# Designing a minibinder against a bacterial OsmC family peroxiredoxin

The target, an OsmC family peroxiredoxin: MSVSAQIKWIDGFQFVGRVGDGPAIILDNPEGGSGPSPMQVVLMGIAGCSGMDVVSILKKKRSTFKGLKINITGDRKEDHPKGYTKIQMEFLVYGQGVKPSDVERAVELSVTKYCSAIGSIQAEVDYSYRILEE

The starting design, an 87-residue helical minibinder: SLRRLLRRAQRLLAALRRATGPGEQLRLARRIARVARAAARLYEGTGTHEATQLALWATDLEDDVGDPVEDIIGKVQDFVDYVERIA

Predicted structure:
Amino acid sequence: MSVSAQIKWIDGFQFVGRVGDGPAIILDNPEGGSGPSPMQVVLMGIAGCSGMDVVSILKKKRSTFKGLKINITGDRKEDHPKGYTKIQMEFLVYGQGVKPSDVERAVELSVTKYCSAIGSIQAEVDYSYRILEE
Amino acid sequence: SLRRLLRRAQRLLAALRRATGPGEQLRLARRIARVARAAARLYEGTGTHEATQLALWATDLEDDVGDPVEDIIGKVQDFVDYVERIA
Repeated sequence: MSVSAQIKWIDGFQFVGRVGDGPAIILDNPEGGSGPSPMQVVLMGIAGCSGMDVVSILKKKRSTFKGLKINITGDRKEDHPKGYTKIQMEFLVYGQGVKPSDVERAVELSVTKYCSAIGSIQAEVDYSYRILEE
Repeated sequence: SLRRLLRRAQRLLAALRRATGPGEQLRLARRIARVARAAARLYEGTGTHEATQLALWATDLEDDVGDPVEDIIGKVQDFVDYVERIA
């Protein structure tokens, strides 16, 4: 099964990405400022892919979570290509009565087994989580 | 077939709803988890969204066979509903 997307240069370093006729995603460099950089979009892709796993697993567990945020950072090589060597993710799970064991299992299953984005990169991936009752 | 596994899961769910002893409840929960794993295996290697979801269902039901029966019944109903949608 293959997956496809299109990216189109606009001006300067601004690019517009789409899948089919869907909504656009904007990429730029810091000077242009109209969107995240390509390497930041890689991080968002990793966190988003893992976040979808975690949401899916917690829903199956009938968790009482109400929200999820993921803080993600990545360390890059000194020389080109400056790929990620280490990525850290912190899962912030919001809700009353959320069981820590459910969150721990969901994050573990995603990061170590199911996250296709993590499986597509060579970086070492660490993770942690916090449960917030607000 | 997926429809056959669905019918088996439905029968086991009905039995689980009627079960009153913890030993019978655990045995039924384990059997349902095996049905979910069999459903996941039907989709193994297809690369589909359904393959991923069935694998996650199987893992969740396997992990939680010892949970309170009320929680297991809810999860199994959710699983049955999902399989009905894709069958």

The site on the target was mostly helical and rich in positive charge. One side held D53, S56, I57, K60 and K61, followed by the loop residue R62. The other held R105, L109, K113 and Y114. The binder lay against this surface mainly through helix 3, with helix 4 reaching the target's K61 and R62.

All structures here were computed, as was every verdict on whether a mutation helped, hurt or left binding alone; nothing was measured. Each variant was compared with the reference, meaning the best design up to that point, which at first was the starting design.

## 1. Q53F

The binder's Q53, on helix 3, hydrogen-bonded to the target's S56 and K60. With phenylalanine in its place, the modelled interface deteriorated sharply. The variant could not be placed on the target with confidence, so its contacts were unknown. A phenyl ring has no counterpart to glutamine's amide, and losing those hydrogen bonds was a likely cause.

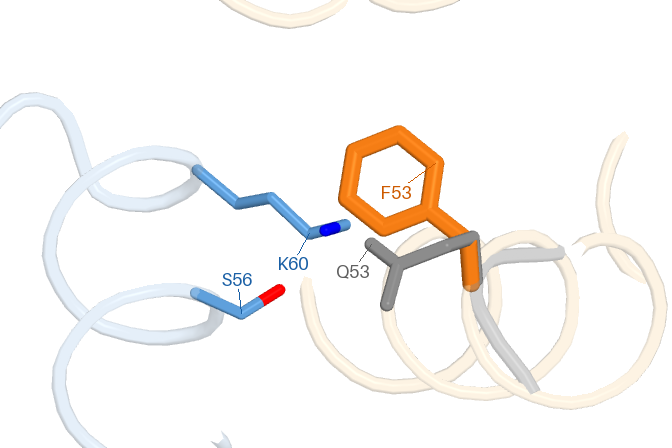
Q53F laid onto the reference pose near the target's S56 and K60, with the old side chain in gray, the new one in orange and target residues in blue. Here and below, any dashes link polar atoms that lie close in one sampled model; the text goes by what most predictions agree on, which may be fewer bonds.

## 2. L56A

L56, also on the binder's helix 3, rested against the target's I57, K60 and Y114, spanning both sides of the site. Trimming it to alanine caused a large deterioration in the modelled interface and left no reliable binding mode. A lone methyl group probably could not reach across this hydrophobic patch, leaving a gap at the centre of the interface.

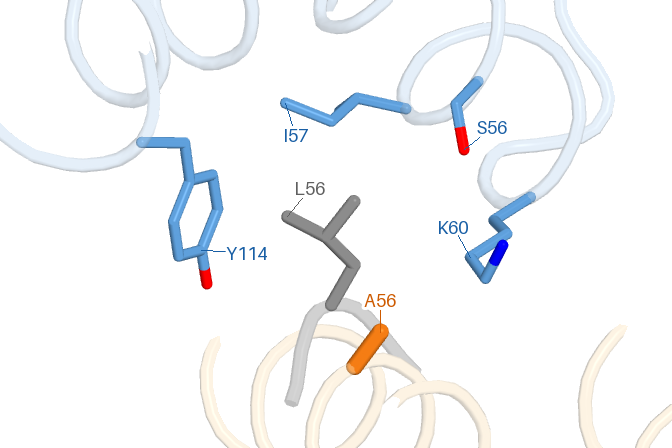
L56A with the target's S56, I57, K60 and Y114.

## 3. D63Q

Further along helix 3, the binder's D63 formed a salt bridge with the target's R105. The modelled interface became far worse with glutamine there, and the binder's position was uncertain. Glutamine can still hydrogen-bond but carries no charge, which suggested that polarity alone was not enough opposite this arginine.

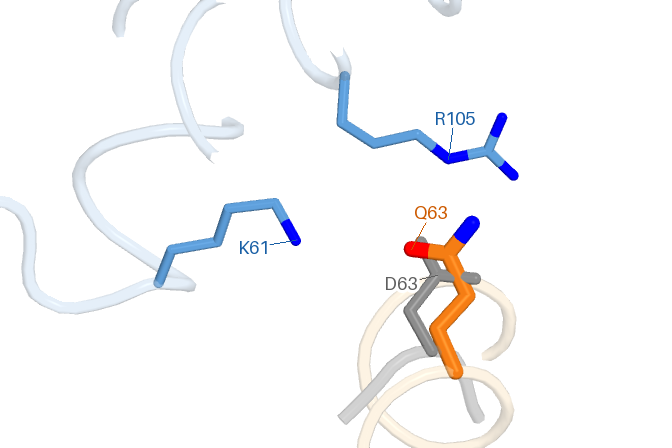
D63Q beside the target's K61 and R105.

## 4. K75A

This mutation shortened K75, on the binder's helix 4, which lay against the target's K61. The modelled interface deteriorated, and no dependable pose emerged. Two lysines may look like poor neighbours, but their methylene chains can pack together while the charged tips point apart. Alanine presumably gave up that packing.

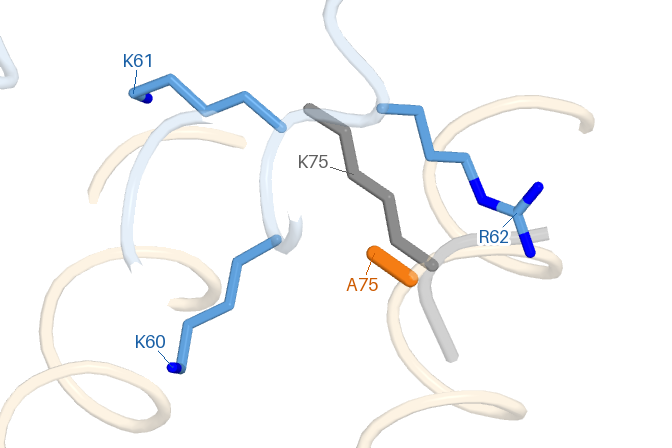
K75A with the target's K60, K61 and R62.

## 5. Q53H

Histidine was next in place of the binder's Q53, the hydrogen-bond partner of the target's S56 and K60. The result was a steep deterioration of the modelled interface, with no trustworthy placement. Histidine can donate and accept hydrogen bonds, but its ring holds the polar atoms in a different geometry. Together with Q53F, this suggested a need for glutamine's reach and flexibility, or little room for a ring.

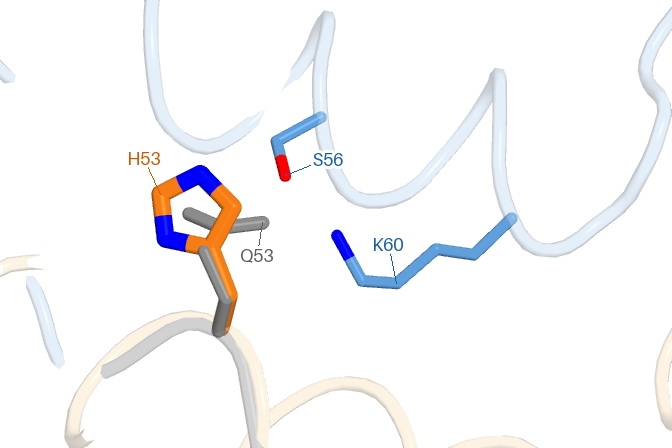
Q53H laid onto the reference pose, with the target's S56 and K60.

## 6. D63K

Here the charge was reversed at the binder's D63, which paired with the target's R105. The modelled interface deteriorated badly, and the complex was too uncertain to read. Lysine would both remove the salt bridge and bring a positive charge to a basic surface. Since neutral glutamine also fared poorly, loss of the carboxylate was the simplest shared explanation.

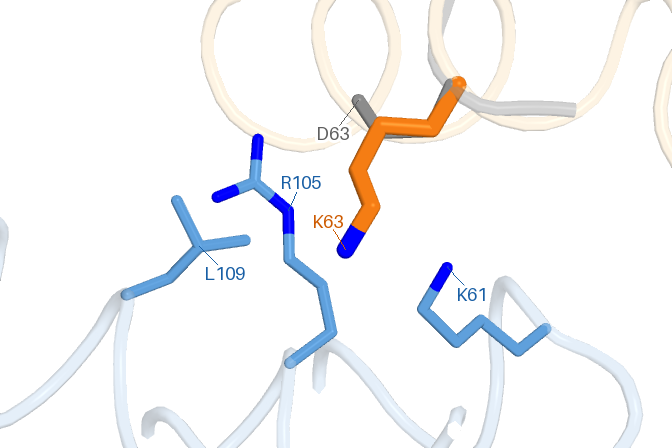
D63K laid onto the reference pose, with the target's K61, R105 and L109.

## 7. K75Y

The binder's K75, alongside the target's K61, was exchanged for tyrosine. This made the modelled interface much worse, and no new contacts could be assigned. Side-chain bulk alone was apparently not what alanine had lacked: a rigid ring may be unable to follow the target's surface as a flexible lysine can.

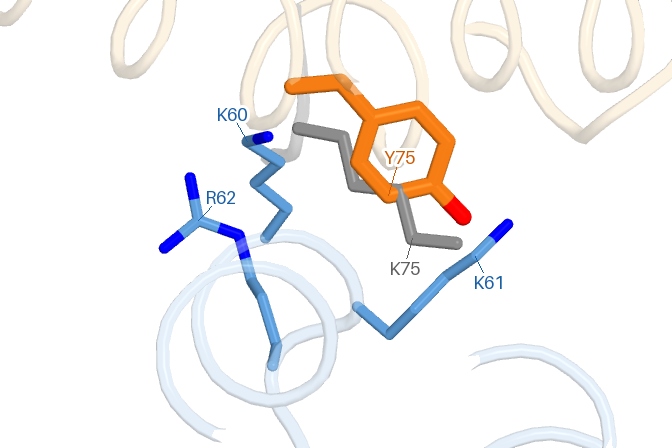
K75Y near the target's K60, K61 and R62.

## 8. D78P

D78, on the binder's helix 4, made a salt bridge with the target's R62. On mutation to proline, the modelled interface deteriorated heavily, and the binder had no well-defined position. Proline removes the charge and also lacks the backbone NH needed for helical hydrogen bonding. Either effect could have been responsible.

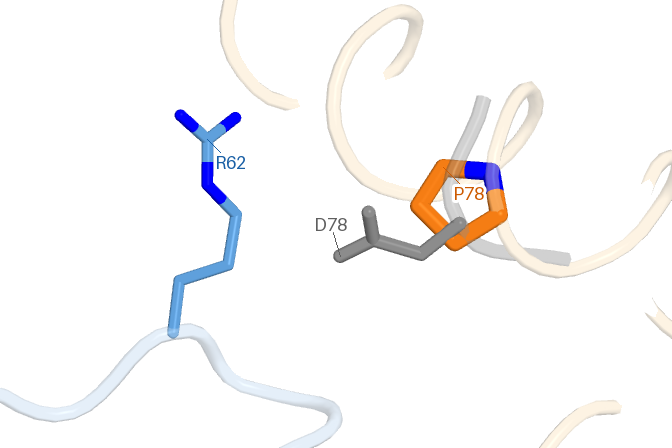
D78P opposite the target's R62.

## 9. G74Y

The binder's G74, on helix 4, only grazed the target's R62. Placing a tyrosine there led to a far poorer modelled interface, without a credible pose. So slight an original contact did not explain the result, though a large ring may have crowded the target's loop where glycine left room.

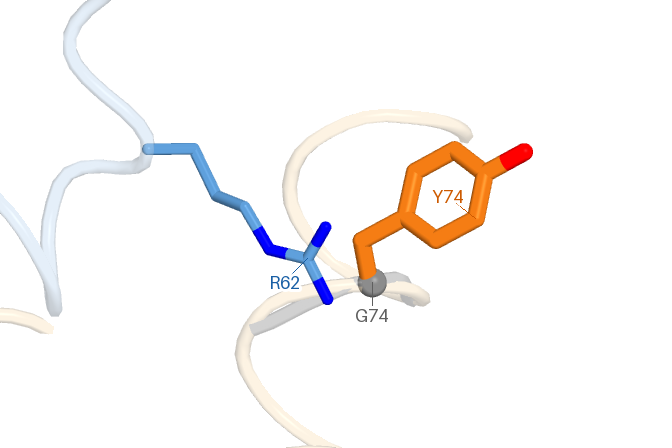
G74Y next to the target's R62.

## 10. D78S

Serine replaced the binder's D78, the charged partner of the target's R62. Again the modelled interface deteriorated greatly, and the binding mode was unresolved. Serine keeps the backbone NH, so proline's unusual backbone was not required for a loss at this position. Both variants lacked the salt bridge, making it the likely common factor, although serine is also a modest helix former.

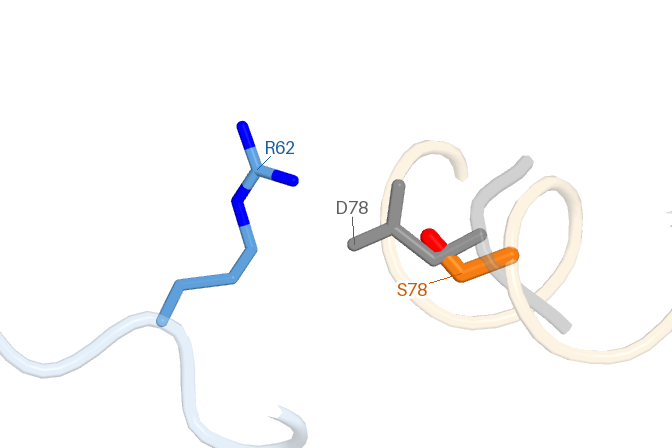
D78S with the target's R62.

## 11. K75H

This variant put histidine at the binder's K75, where lysine packed beside the target's K61. The modelled interface deteriorated, though less than with tyrosine, and gave no reliable contacts. With a small residue and two different rings all below lysine, the position seemed to prefer a long, flexible side chain. A role for the charge itself could not be excluded.

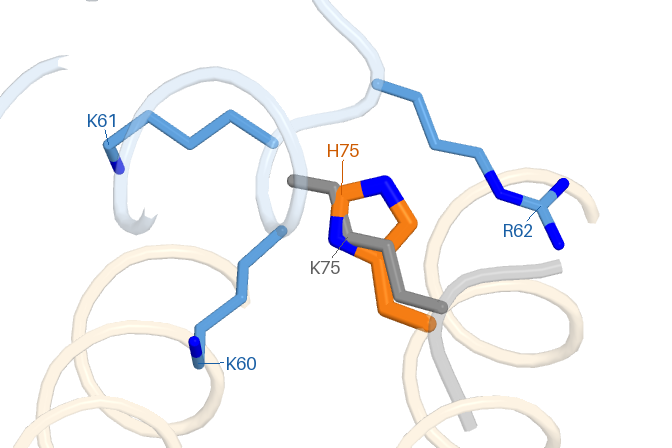
K75H alongside the target's K60, K61 and R62.

## 12. L56M

The binder's L56, nestled among the target's I57, K60 and Y114, became methionine. The modelled interface improved, and this variant became the reference. M56 kept all three contacts and also reached the target's D53, while the binder's D60 stopped packing against the target's K60.

Methionine is hydrophobic like leucine but longer and unbranched, so it probably filled the patch more completely. That reading also fitted L56A, where shortening the side chain had been so costly.

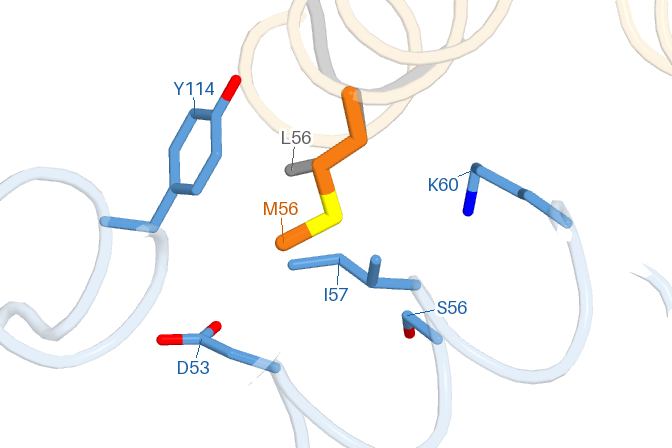
L56M with the target's D53, S56, I57, K60 and Y114.

## 13. W57K

With L56M carried forward, lysine replaced the binder's W57, a helix 3 residue that leaned on the target's K60. A severe deterioration of the modelled interface followed, and the variant could not be docked convincingly. Tryptophan offers a broad, electron-rich face for a lysine to lie against. The mutation likely removed that surface and added charge repulsion.

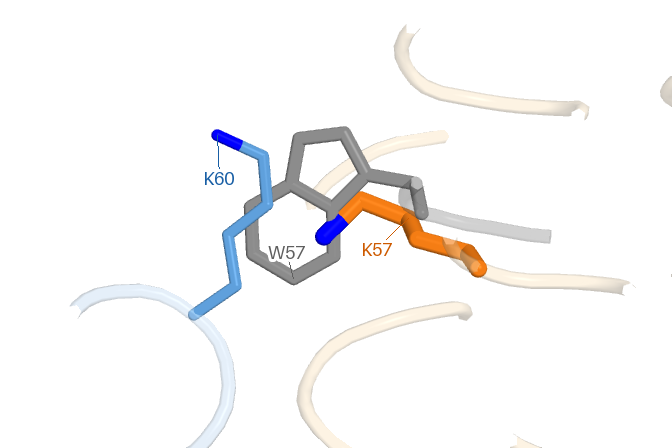
W57K beside the target's K60.

## 14. D60Y

In the L56M reference, the binder's D60, on helix 3, formed a salt bridge with the target's K61. Tyrosine there left the modelled interface far worse, with no pose firm enough to inspect. The lost charge and the added bulk were both possible causes, and this variant alone could not separate them.

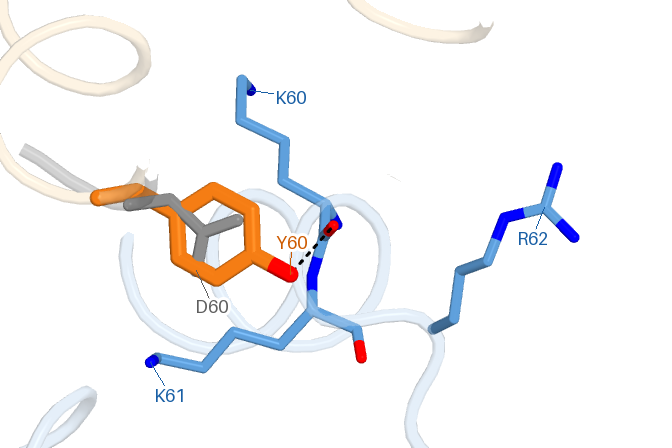
D60Y with the target's K60, K61 and R62.

## 15. D60V

The same binder residue, D60, still paired with the target's K61, was changed to valine. The modelled interface improved greatly, and D60V joined L56M in the reference. V60 packed against the target's K60 and K61. Elsewhere, the binder's D63 gained a salt bridge to the target's K61, and the binder's K75 came into contact with the target's R62.

A compact hydrophobic side chain seemed to suit the aliphatic stems of the two lysines, while K61 still had acidic partners nearby. Because the charge at binder position 60 proved dispensable, tyrosine's problem had more likely been its size or shape.

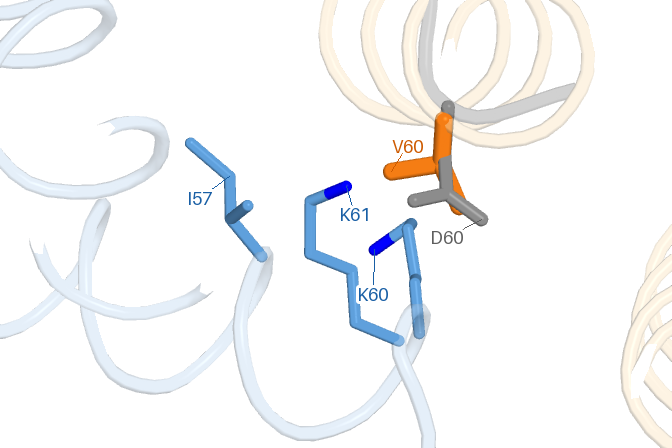
D60V with the target's I57, K60 and K61.

## 16. T59D

On the reference carrying L56M and D60V, aspartate replaced the binder's T59, a helix 3 residue touching the target's L109. The modelled interface improved, and the mutation was kept. D59 retained the L109 contact, formed a salt bridge with the target's K113, and both packed against and hydrogen-bonded to the target's Y114.

Y114 also gained packing from the binder's T52 and a backbone hydrogen bond with the binder's M56. The binder's R37, on helix 2, ended up near the target's K113, a potentially repulsive pairing. The added interactions around K113 and Y114 presumably outweighed it.

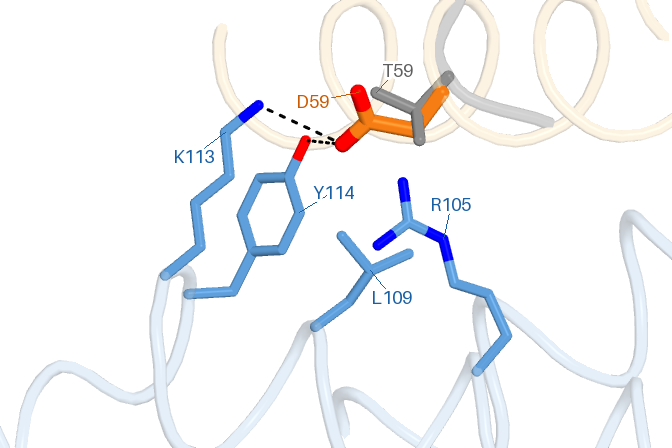
T59D with the target's R105, L109, K113 and Y114.

## What this target wants from a binder

The best design overall carried L56M, T59D and D60V: SLRRLLRRAQRLLAALRRATGPGEQLRLARRIARVARAAARLYEGTGTHEATQLAMWADVLEDDVGDPVEDIIGKVQDFVDYVERIA

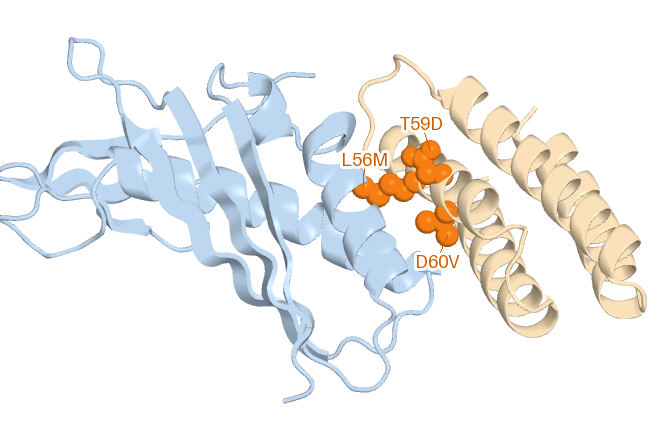
The whole final complex, with the target in pale blue, the binder in pale orange and the side chains from L56M, T59D and D60V as orange spheres.

Its modelled interface was confidently predicted and much improved over the start. At the centre, the predictions favored a long, flexible hydrophobic residue at binder position 56, against the target's I57 and Y114, with the binder's T52 and A55 also touching Y114. They favored covering the target's lysines with nonpolar surface: the binder's W57 against K60, and a compact valine at binder position 60 against K60 and K61.

Around that core, they favored acidic binder residues facing the target's positive charges: D59 with K113, D63 with K61 and R105, and D78 with R62. The binder's D64 also paired with K61, but it sat near the target's D102 and was never varied. Glutamine was preferred at binder position 53 and lysine at 75, probably for hydrogen bonding and flexible packing respectively.

On the binder, the predictions disfavored the aromatic rings tried at 53, 60, 74 and 75, alanine at 56 or 75, lysine at 57, and loss of the acid at 63 or 78. Despite the basic site, they did not favor acid everywhere: carboxylates appeared to suit positions facing the charged tips of lysine and arginine, and hydrophobic side chains those facing the lysine stems.